# Mutating a minibinder against ketosteroid isomerase

Target, ketosteroid isomerase from Sphingobacteriaceae: MKNAMILHKANEFVKKGNYESFLAYCTQDTKWVFVGERILEGRDKVREYMKEFYLEPPVFTVEKTIEDGSYVTVTGEITLKAANGTYNHYDYCDVWRFENGKIAELKAFVIEKKS

Starting binder: SGMSIAEILQQLQRLNRIEQRLERALAKAERKKAQGENKTHSIFMILLNLQRVRERMRDLRAEGRRAIAASGGPFPFPARMLLALIRAIEAREQ

Structure prediction before any mutation:
Amino acid sequence: MKNAMILHKANEFVKKGNYESFLAYCTQDTKWVFVGERILEGRDKVREYMKEFYLEPPVFTVEKTIEDGSYVTVTGEITLKAANGTYNHYDYCDVWRFENGKIAELKAFVIEKKS
Amino acid sequence: SGMSIAEILQQLQRLNRIEQRLERALAKAERKKAQGENKTHSIFMILLNLQRVRERMRDLRAEGRRAIAASGGPFPFPARMLLALIRAIEAREQ
């Protein structure tokens, strides 16, 4: 079974706002790393973050998905309206690591681009 | 969707509170970024969620205006409340 398919199924639950079903695809000791900012250790910390920030189901624009072994990498670009009415331009790269068909780690890279 | 005017009002009130919470969180993250902290991921996630909330609120306002127009008046309390909320949100966005 390809890990990219598992990730897709897990993320379909996030789109529906069913975060507990997404978390069931995660290992108990799963870890979310927001590179350069913070680390969320364990399923409970990830749940707390989702409750705080996923107040409406997020939708990510995906440009490319790459699977190699236990890793699935997802990339995309998005432009978002900022507080001052200007636009922030982002590239993101999410590196998902799997253990035995479950999500063990997200390492999320987000870079704001200057126009 | 075939939501009633009262249901539209309730949902729009909920999303309005969520938007205000996210805007306060954004302001806090921007202040920390200005102070030298790395808040790129936090700001990215907040802006992404704001986009979704605002999109949903825009759709609800359109549905609400259609439902009020179809009701024909005189407007009961939920319809007057919904119109007032829509106007307040739109004034804030100008």

All structures and binding effects here are computer predictions rather than measurements.

## Phe44Met/Leu47Gln/Asn49Gln

Problem: How does this mutant compare with the starting binder?

Solution: It is predicted to bind about as well, so the start remains the current lead. In binder helix 2, Met44 and Gln47 cover less of the target, losing Tyr92 and Ala82 respectively. The longer Gln49 adds hydrogen bonds to the target backbone at Leu55 and Glu56, perhaps offsetting the lost packing.

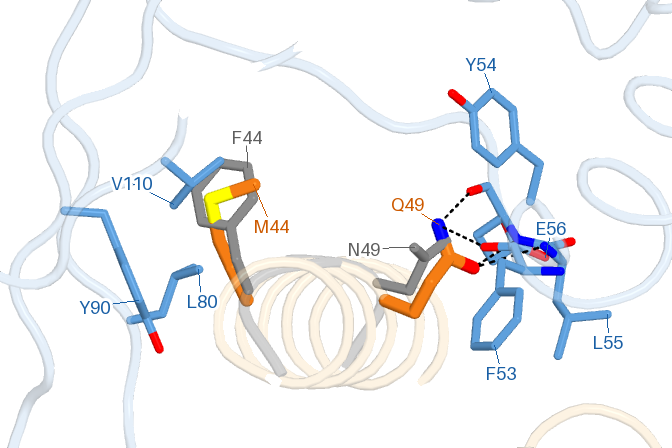
Phe44Met/Asn49Gln, with old side chains gray, new ones orange, and target residues, including Phe53 and Tyr90, blue. Dashes in these pictures mark polar contacts in a single prediction; the description keeps to bonds found in a majority of the models.

## Leu15Met/Arg21Phe/Leu26Val

Problem: What do these helix 1 mutations do?

Solution: Predicted binding hardly changes, and they are dropped. Binder Phe21 rests against target Leu55 as arginine did. Met15 gains contact with target Glu56 while the shorter Val26 withdraws from target Ala83, possibly an even trade.

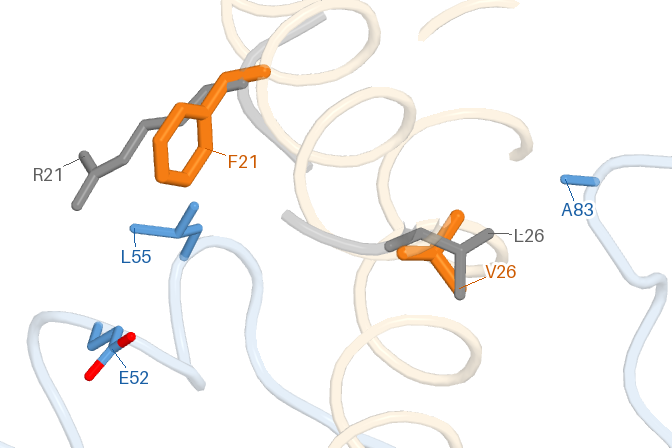
Arg21Phe/Leu26Val with target Glu52, Leu55 and Ala83.

## His41Arg/Phe44Met/Asn49Gln

Problem: How does this helix 2 combination fare?

Solution: It is predicted to bind better and becomes the current lead. Binder Arg41 keeps histidine's contacts with target Phe34, Glu37 and Val110, and Gln49 again adds hydrogen bonds to the target backbone. The difference from the first mutant lies in adding Arg41, keeping hydrophobic Leu47, or both.

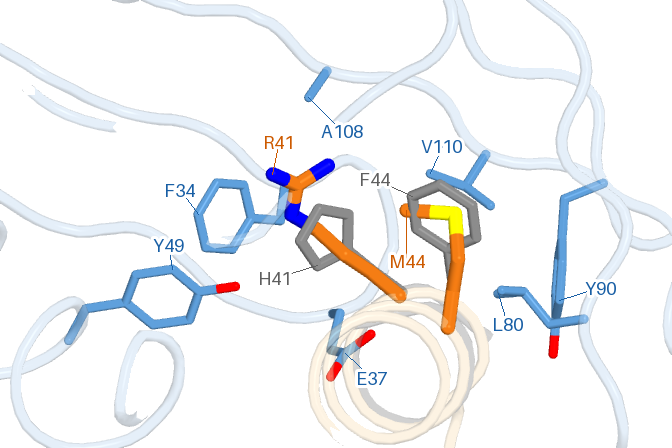
His41Arg/Phe44Met with target Phe34, Tyr90 and Val110.

## Leu47Val/Leu48Ala/Arg52Ser

Problem: What happens when these helix 2 side chains shrink?

Solution: The mutant is predicted to bind worse and is discarded. Binder Val47 loses target Ala82 and Asn88, and Ala48 loses target Ile78 and Leu80. New contacts, including a hydrogen bond from Ser52 to the backbone of target Pro57, apparently cannot replace the leucines' packing.

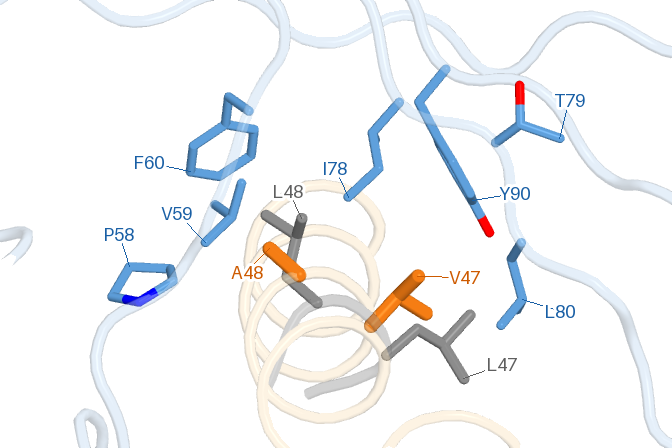
Leu47Val/Leu48Ala with target Phe60, Ile78 and Leu80.

## Leu26Phe/Gln51Phe/Arg56Asn

Problem: What follows from adding rings and removing a charge?

Solution: This mutant is predicted to bind far worse, with no reliable pose, so the lead stands. Binder Gln51 had touched target Leu80, and binder Arg56 had formed a salt bridge with target Glu56. Crowding or the lost charge pair could be responsible.

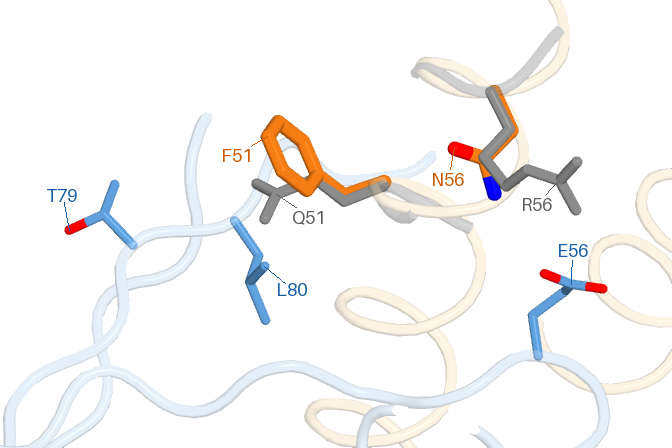
Gln51Phe/Arg56Asn overlaid on the lead's pose, with target Glu56 and Leu80.

## Thr40Ile/Ser42Thr/Arg52Ala

Problem: How does a less polar helix 2 perform?

Solution: It is predicted to bind far worse and is dropped, its placement uncertain. In the lead, binder Thr40 lies against target Tyr90 and Val110, and Ser42 hydrogen-bonds to target Glu37. The new branched side chains may fit poorly there, though losing binder Arg52 could also matter.

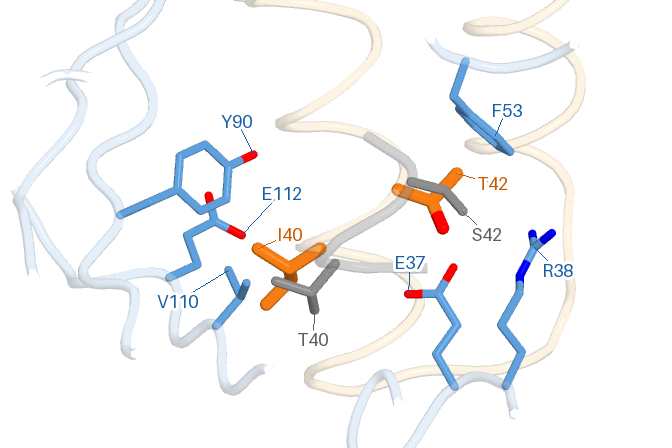
Thr40Ile/Ser42Thr on the lead's pose, with target Glu37, Tyr90 and Val110.

## Lys39Arg/Arg41Phe/Gln49Ile

Problem: Do these loop and helix 2 mutations shift binding?

Solution: Predicted binding is about the same, and the lead stays. Binder Phe41 adds contact with target Ala108, and Arg39 avoids lysine's closeness to the positive target Arg38. Ile49 packs against the target but cannot make glutamine's hydrogen bonds, so gains and losses may cancel.

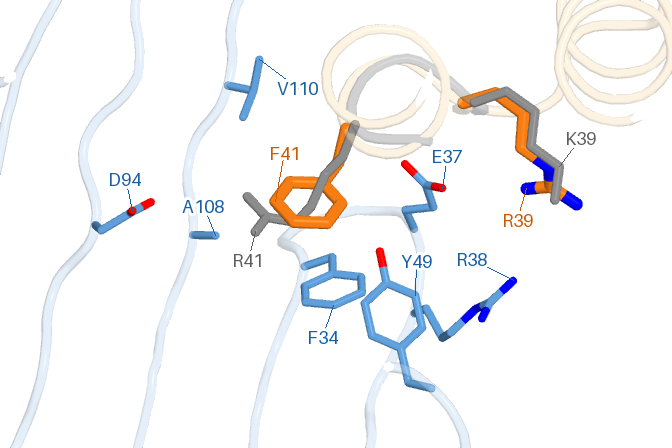
Lys39Arg/Arg41Phe with target Phe34, Arg38 and Ala108.

## Ile18Leu/Arg21Tyr/Leu48Val

Problem: What comes of these mutations across both helices?

Solution: The mutant is predicted to bind far worse and is set aside. Binder Ile18 and Arg21 had met target Leu55, while Leu48 had reached target Phe60, Ile78 and Leu80. These hydrophobic patches may be sensitive to shape, but without a dependable pose the cause is unclear.

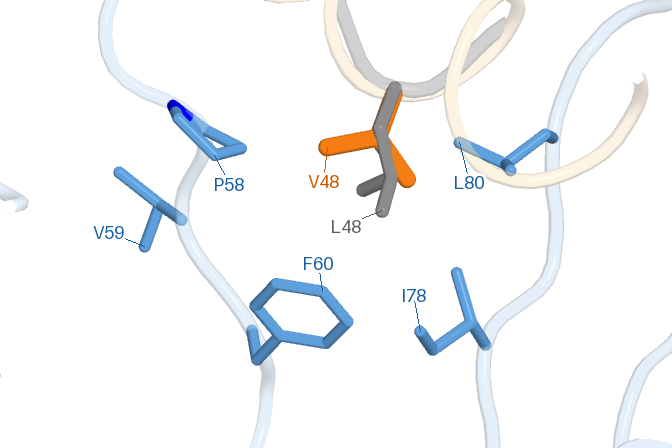
Leu48Val on the lead's pose, with target Phe60, Ile78 and Leu80.

## Arg21Ala/Arg41Gln/Arg56Val

Problem: What does replacing these arginines do?

Solution: Predicted binding is far worse, with no trustworthy pose, and the arginines stay. They supplied packing against target Leu55, Phe34 and Val110, plus a salt bridge to target Glu56. Shorter, neutral replacements plausibly sacrifice both reach and attraction.

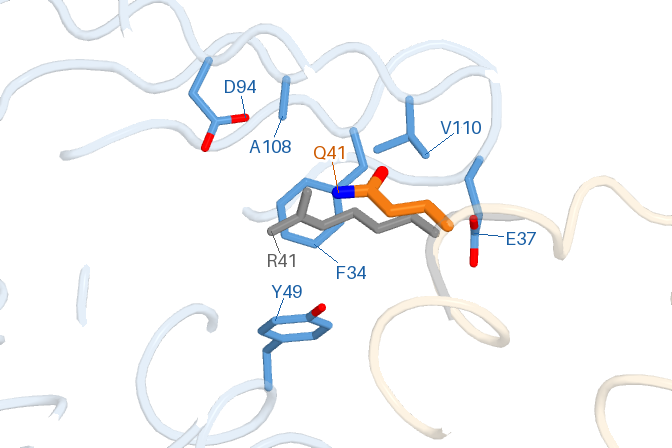
Arg41Gln on the lead's pose, with target Phe34, Glu37 and Val110.

## Leu26Pro/Arg41Ser/Arg52Pro

Problem: How do prolines and a serine fare here?

Solution: The mutant is predicted to bind far worse, cannot be placed reliably, and is dropped. Both prolines fall within helices, which they probably distort. Binder Ser41 also lacks the length that arginine laid against target Phe34 and Val110.

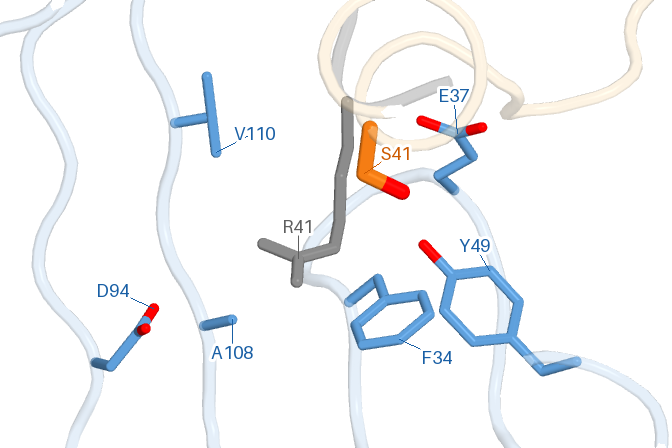
Arg41Ser on the lead's pose, with target Phe34 and Val110.

## Gln11Glu/Ser42Glu/Met45Phe

Problem: What is the effect of two acids and a ring?

Solution: This mutant is predicted to bind better and takes over as the current lead. Binder Phe45 keeps methionine's contacts with target Tyr54 and Phe60 and adds target Phe53 and Pro58, suggesting that a ring suits this aromatic patch. Binder Glu42 forms a salt bridge with target Arg38, while Glu11 makes no lasting contact. Their contributions cannot be separated.

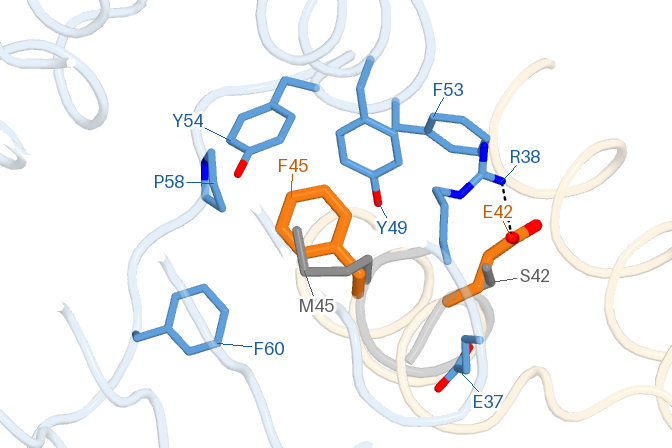
Ser42Glu/Met45Phe with target Arg38, Phe53, Tyr54 and Phe60.

## Lys39Arg/Arg41Tyr/Leu48Ala

Problem: How does this set compare with the current lead?

Solution: It is predicted to bind similarly and is not kept. Binder Tyr41 gains target Ala108 but loses arginine's hydrogen bond to target Tyr49, and Arg39 remains near the like-charged target Arg38. Binder Ala48 still reaches target Phe60 and Leu80, which may explain why it is tolerated here.

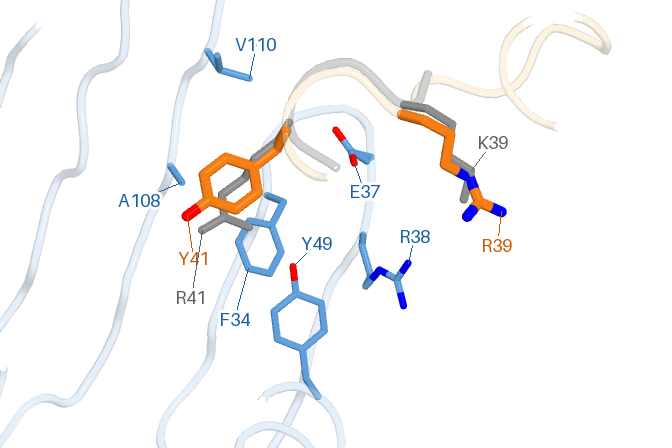
Lys39Arg/Arg41Tyr with target Phe34, Arg38 and Tyr49.

## Leu22Tyr/Ala27Arg/Arg41Tyr

Problem: What happens when binder Tyr41 accompanies helix 1 mutations?

Solution: The result is predicted to bind better and becomes the current lead. Binder Tyr22 retains leucine's packing against target Leu55, adds target Phe53, and hydrogen-bonds to the target backbone at Phe53, Leu55 and Glu56. Binder Tyr41 again reaches target Ala108, Arg27 has no stable partner, and Glu42 loses its salt bridge. Tyr22, combining a ring with a hydroxyl, is a plausible contributor, but no mutant isolates it.

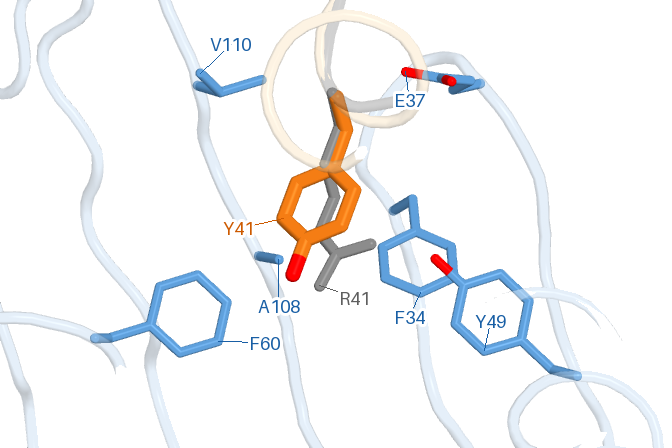
Arg41Tyr with target Phe34, Ala108 and Val110.

## Arg21Gln/Lys39Glu/Tyr41Arg

Problem: What does rearranging these charges do?

Solution: The mutant is predicted to bind far worse, lacks a credible pose, and is rejected. Binder Arg41 served in earlier leads, so the reversion alone is an unconvincing explanation. Gln21 might lose packing against target Leu55, or Glu39 might repel target Glu37.

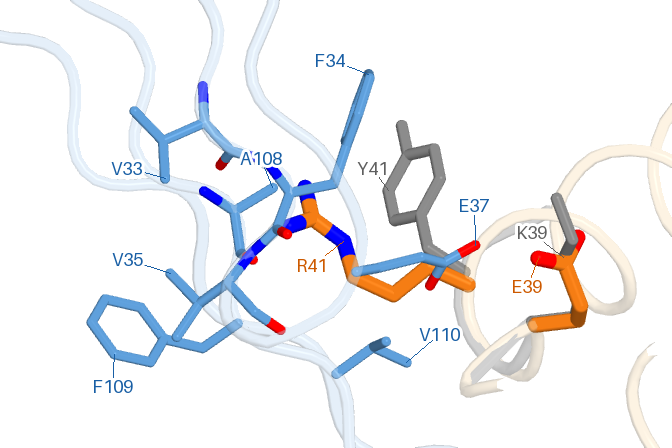
Lys39Glu/Tyr41Arg on the lead's pose, with target Phe34 and Glu37.

## Arg14His/Tyr22Val/Gln51Val

Problem: How do shorter side chains perform at these sites?

Solution: Predicted binding is far worse, and the lead holds. No pose is reliable, but valine cannot reproduce the hydrogen bonds of binder Tyr22. The salt bridge from Arg14 to target Glu56 and the contact of Gln51 with target Leu80 may also suffer.

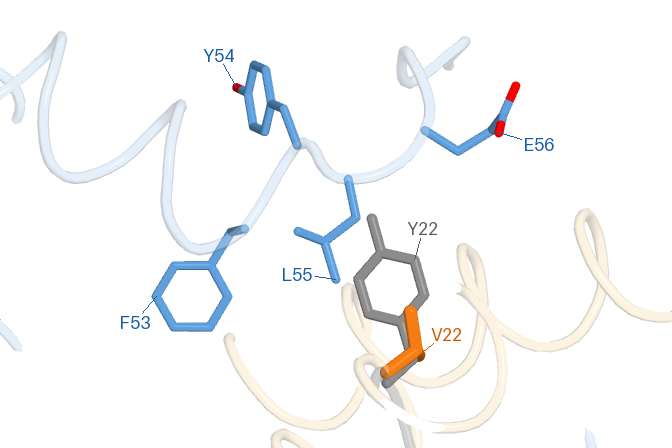
Tyr22Val on the lead's pose, with target Phe53, Leu55 and Glu56.

## Arg14Leu/Tyr22Phe/Phe45His

Problem: What results from swapping rings and removing an arginine?

Solution: This mutant is predicted to bind far worse and is not kept. Binder Leu14 loses the salt bridge to target Glu56, and Phe22 keeps its packing but loses the hydroxyl's hydrogen bonds. The more polar His45 bonds to target Tyr49 while leaving target Phe53, Pro58 and Phe60. Each loss could contribute.

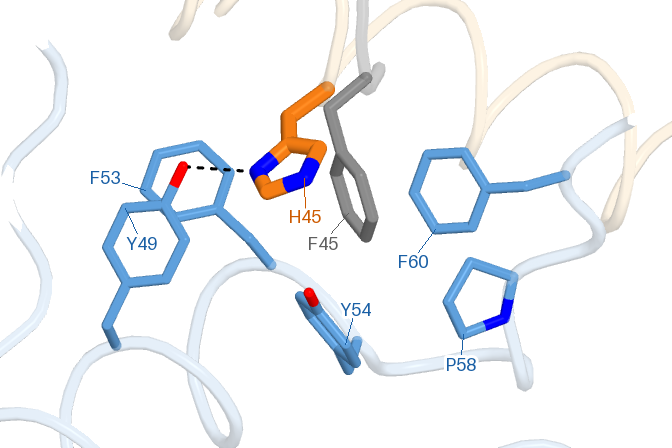
Phe45His with target Tyr49, Phe53, Pro58 and Phe60.

## Gln11Glu/Leu22Tyr/Ala27Arg/His41Tyr/Ser42Glu/Phe44Met/Met45Phe/Asn49Gln

These accumulated mutations give the best design, which is predicted to bind far better than the start.

Final binder: SGMSIAEILQELQRLNRIEQRYERALRKAERKKAQGENKTYEIMFILLQLQRVRERMRDLRAEGRRAIAASGGPFPFPARMLLALIRAIEAREQ

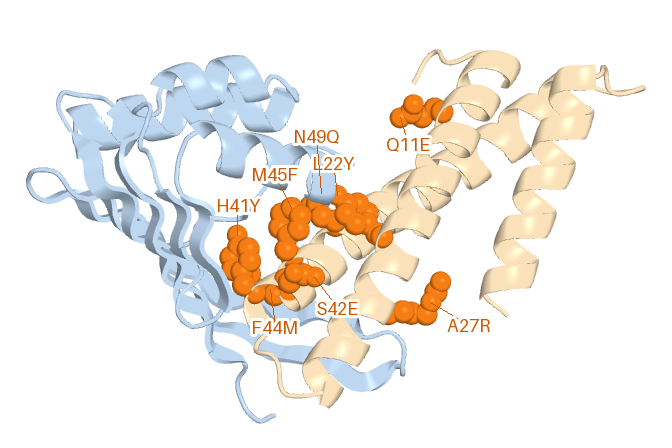
The final complex, with the target pale blue, the binder pale orange and mutated side chains as orange spheres.

The predictions favor a largely hydrophobic face on binder helix 2. Phe45 covers the patch around target Phe53, Tyr54 and Phe60, a large residue such as Tyr41 meets target Phe34 and Val110, and Met44, Leu47 and Leu48 span target Ile78, Leu80 and Tyr90.

They also favor hydrogen-bond donors that reach the target backbone around Glu56, as binder Tyr22 and Gln49 do, along with binder Arg14 to pair with that acid, and Ile18 and Arg21 against target Leu55. With the caution that mutations always came in groups, the predictions argue against prolines within the helices, shrinking binder Leu47 and Leu48 together, and removing the arginines that pair with target Glu56.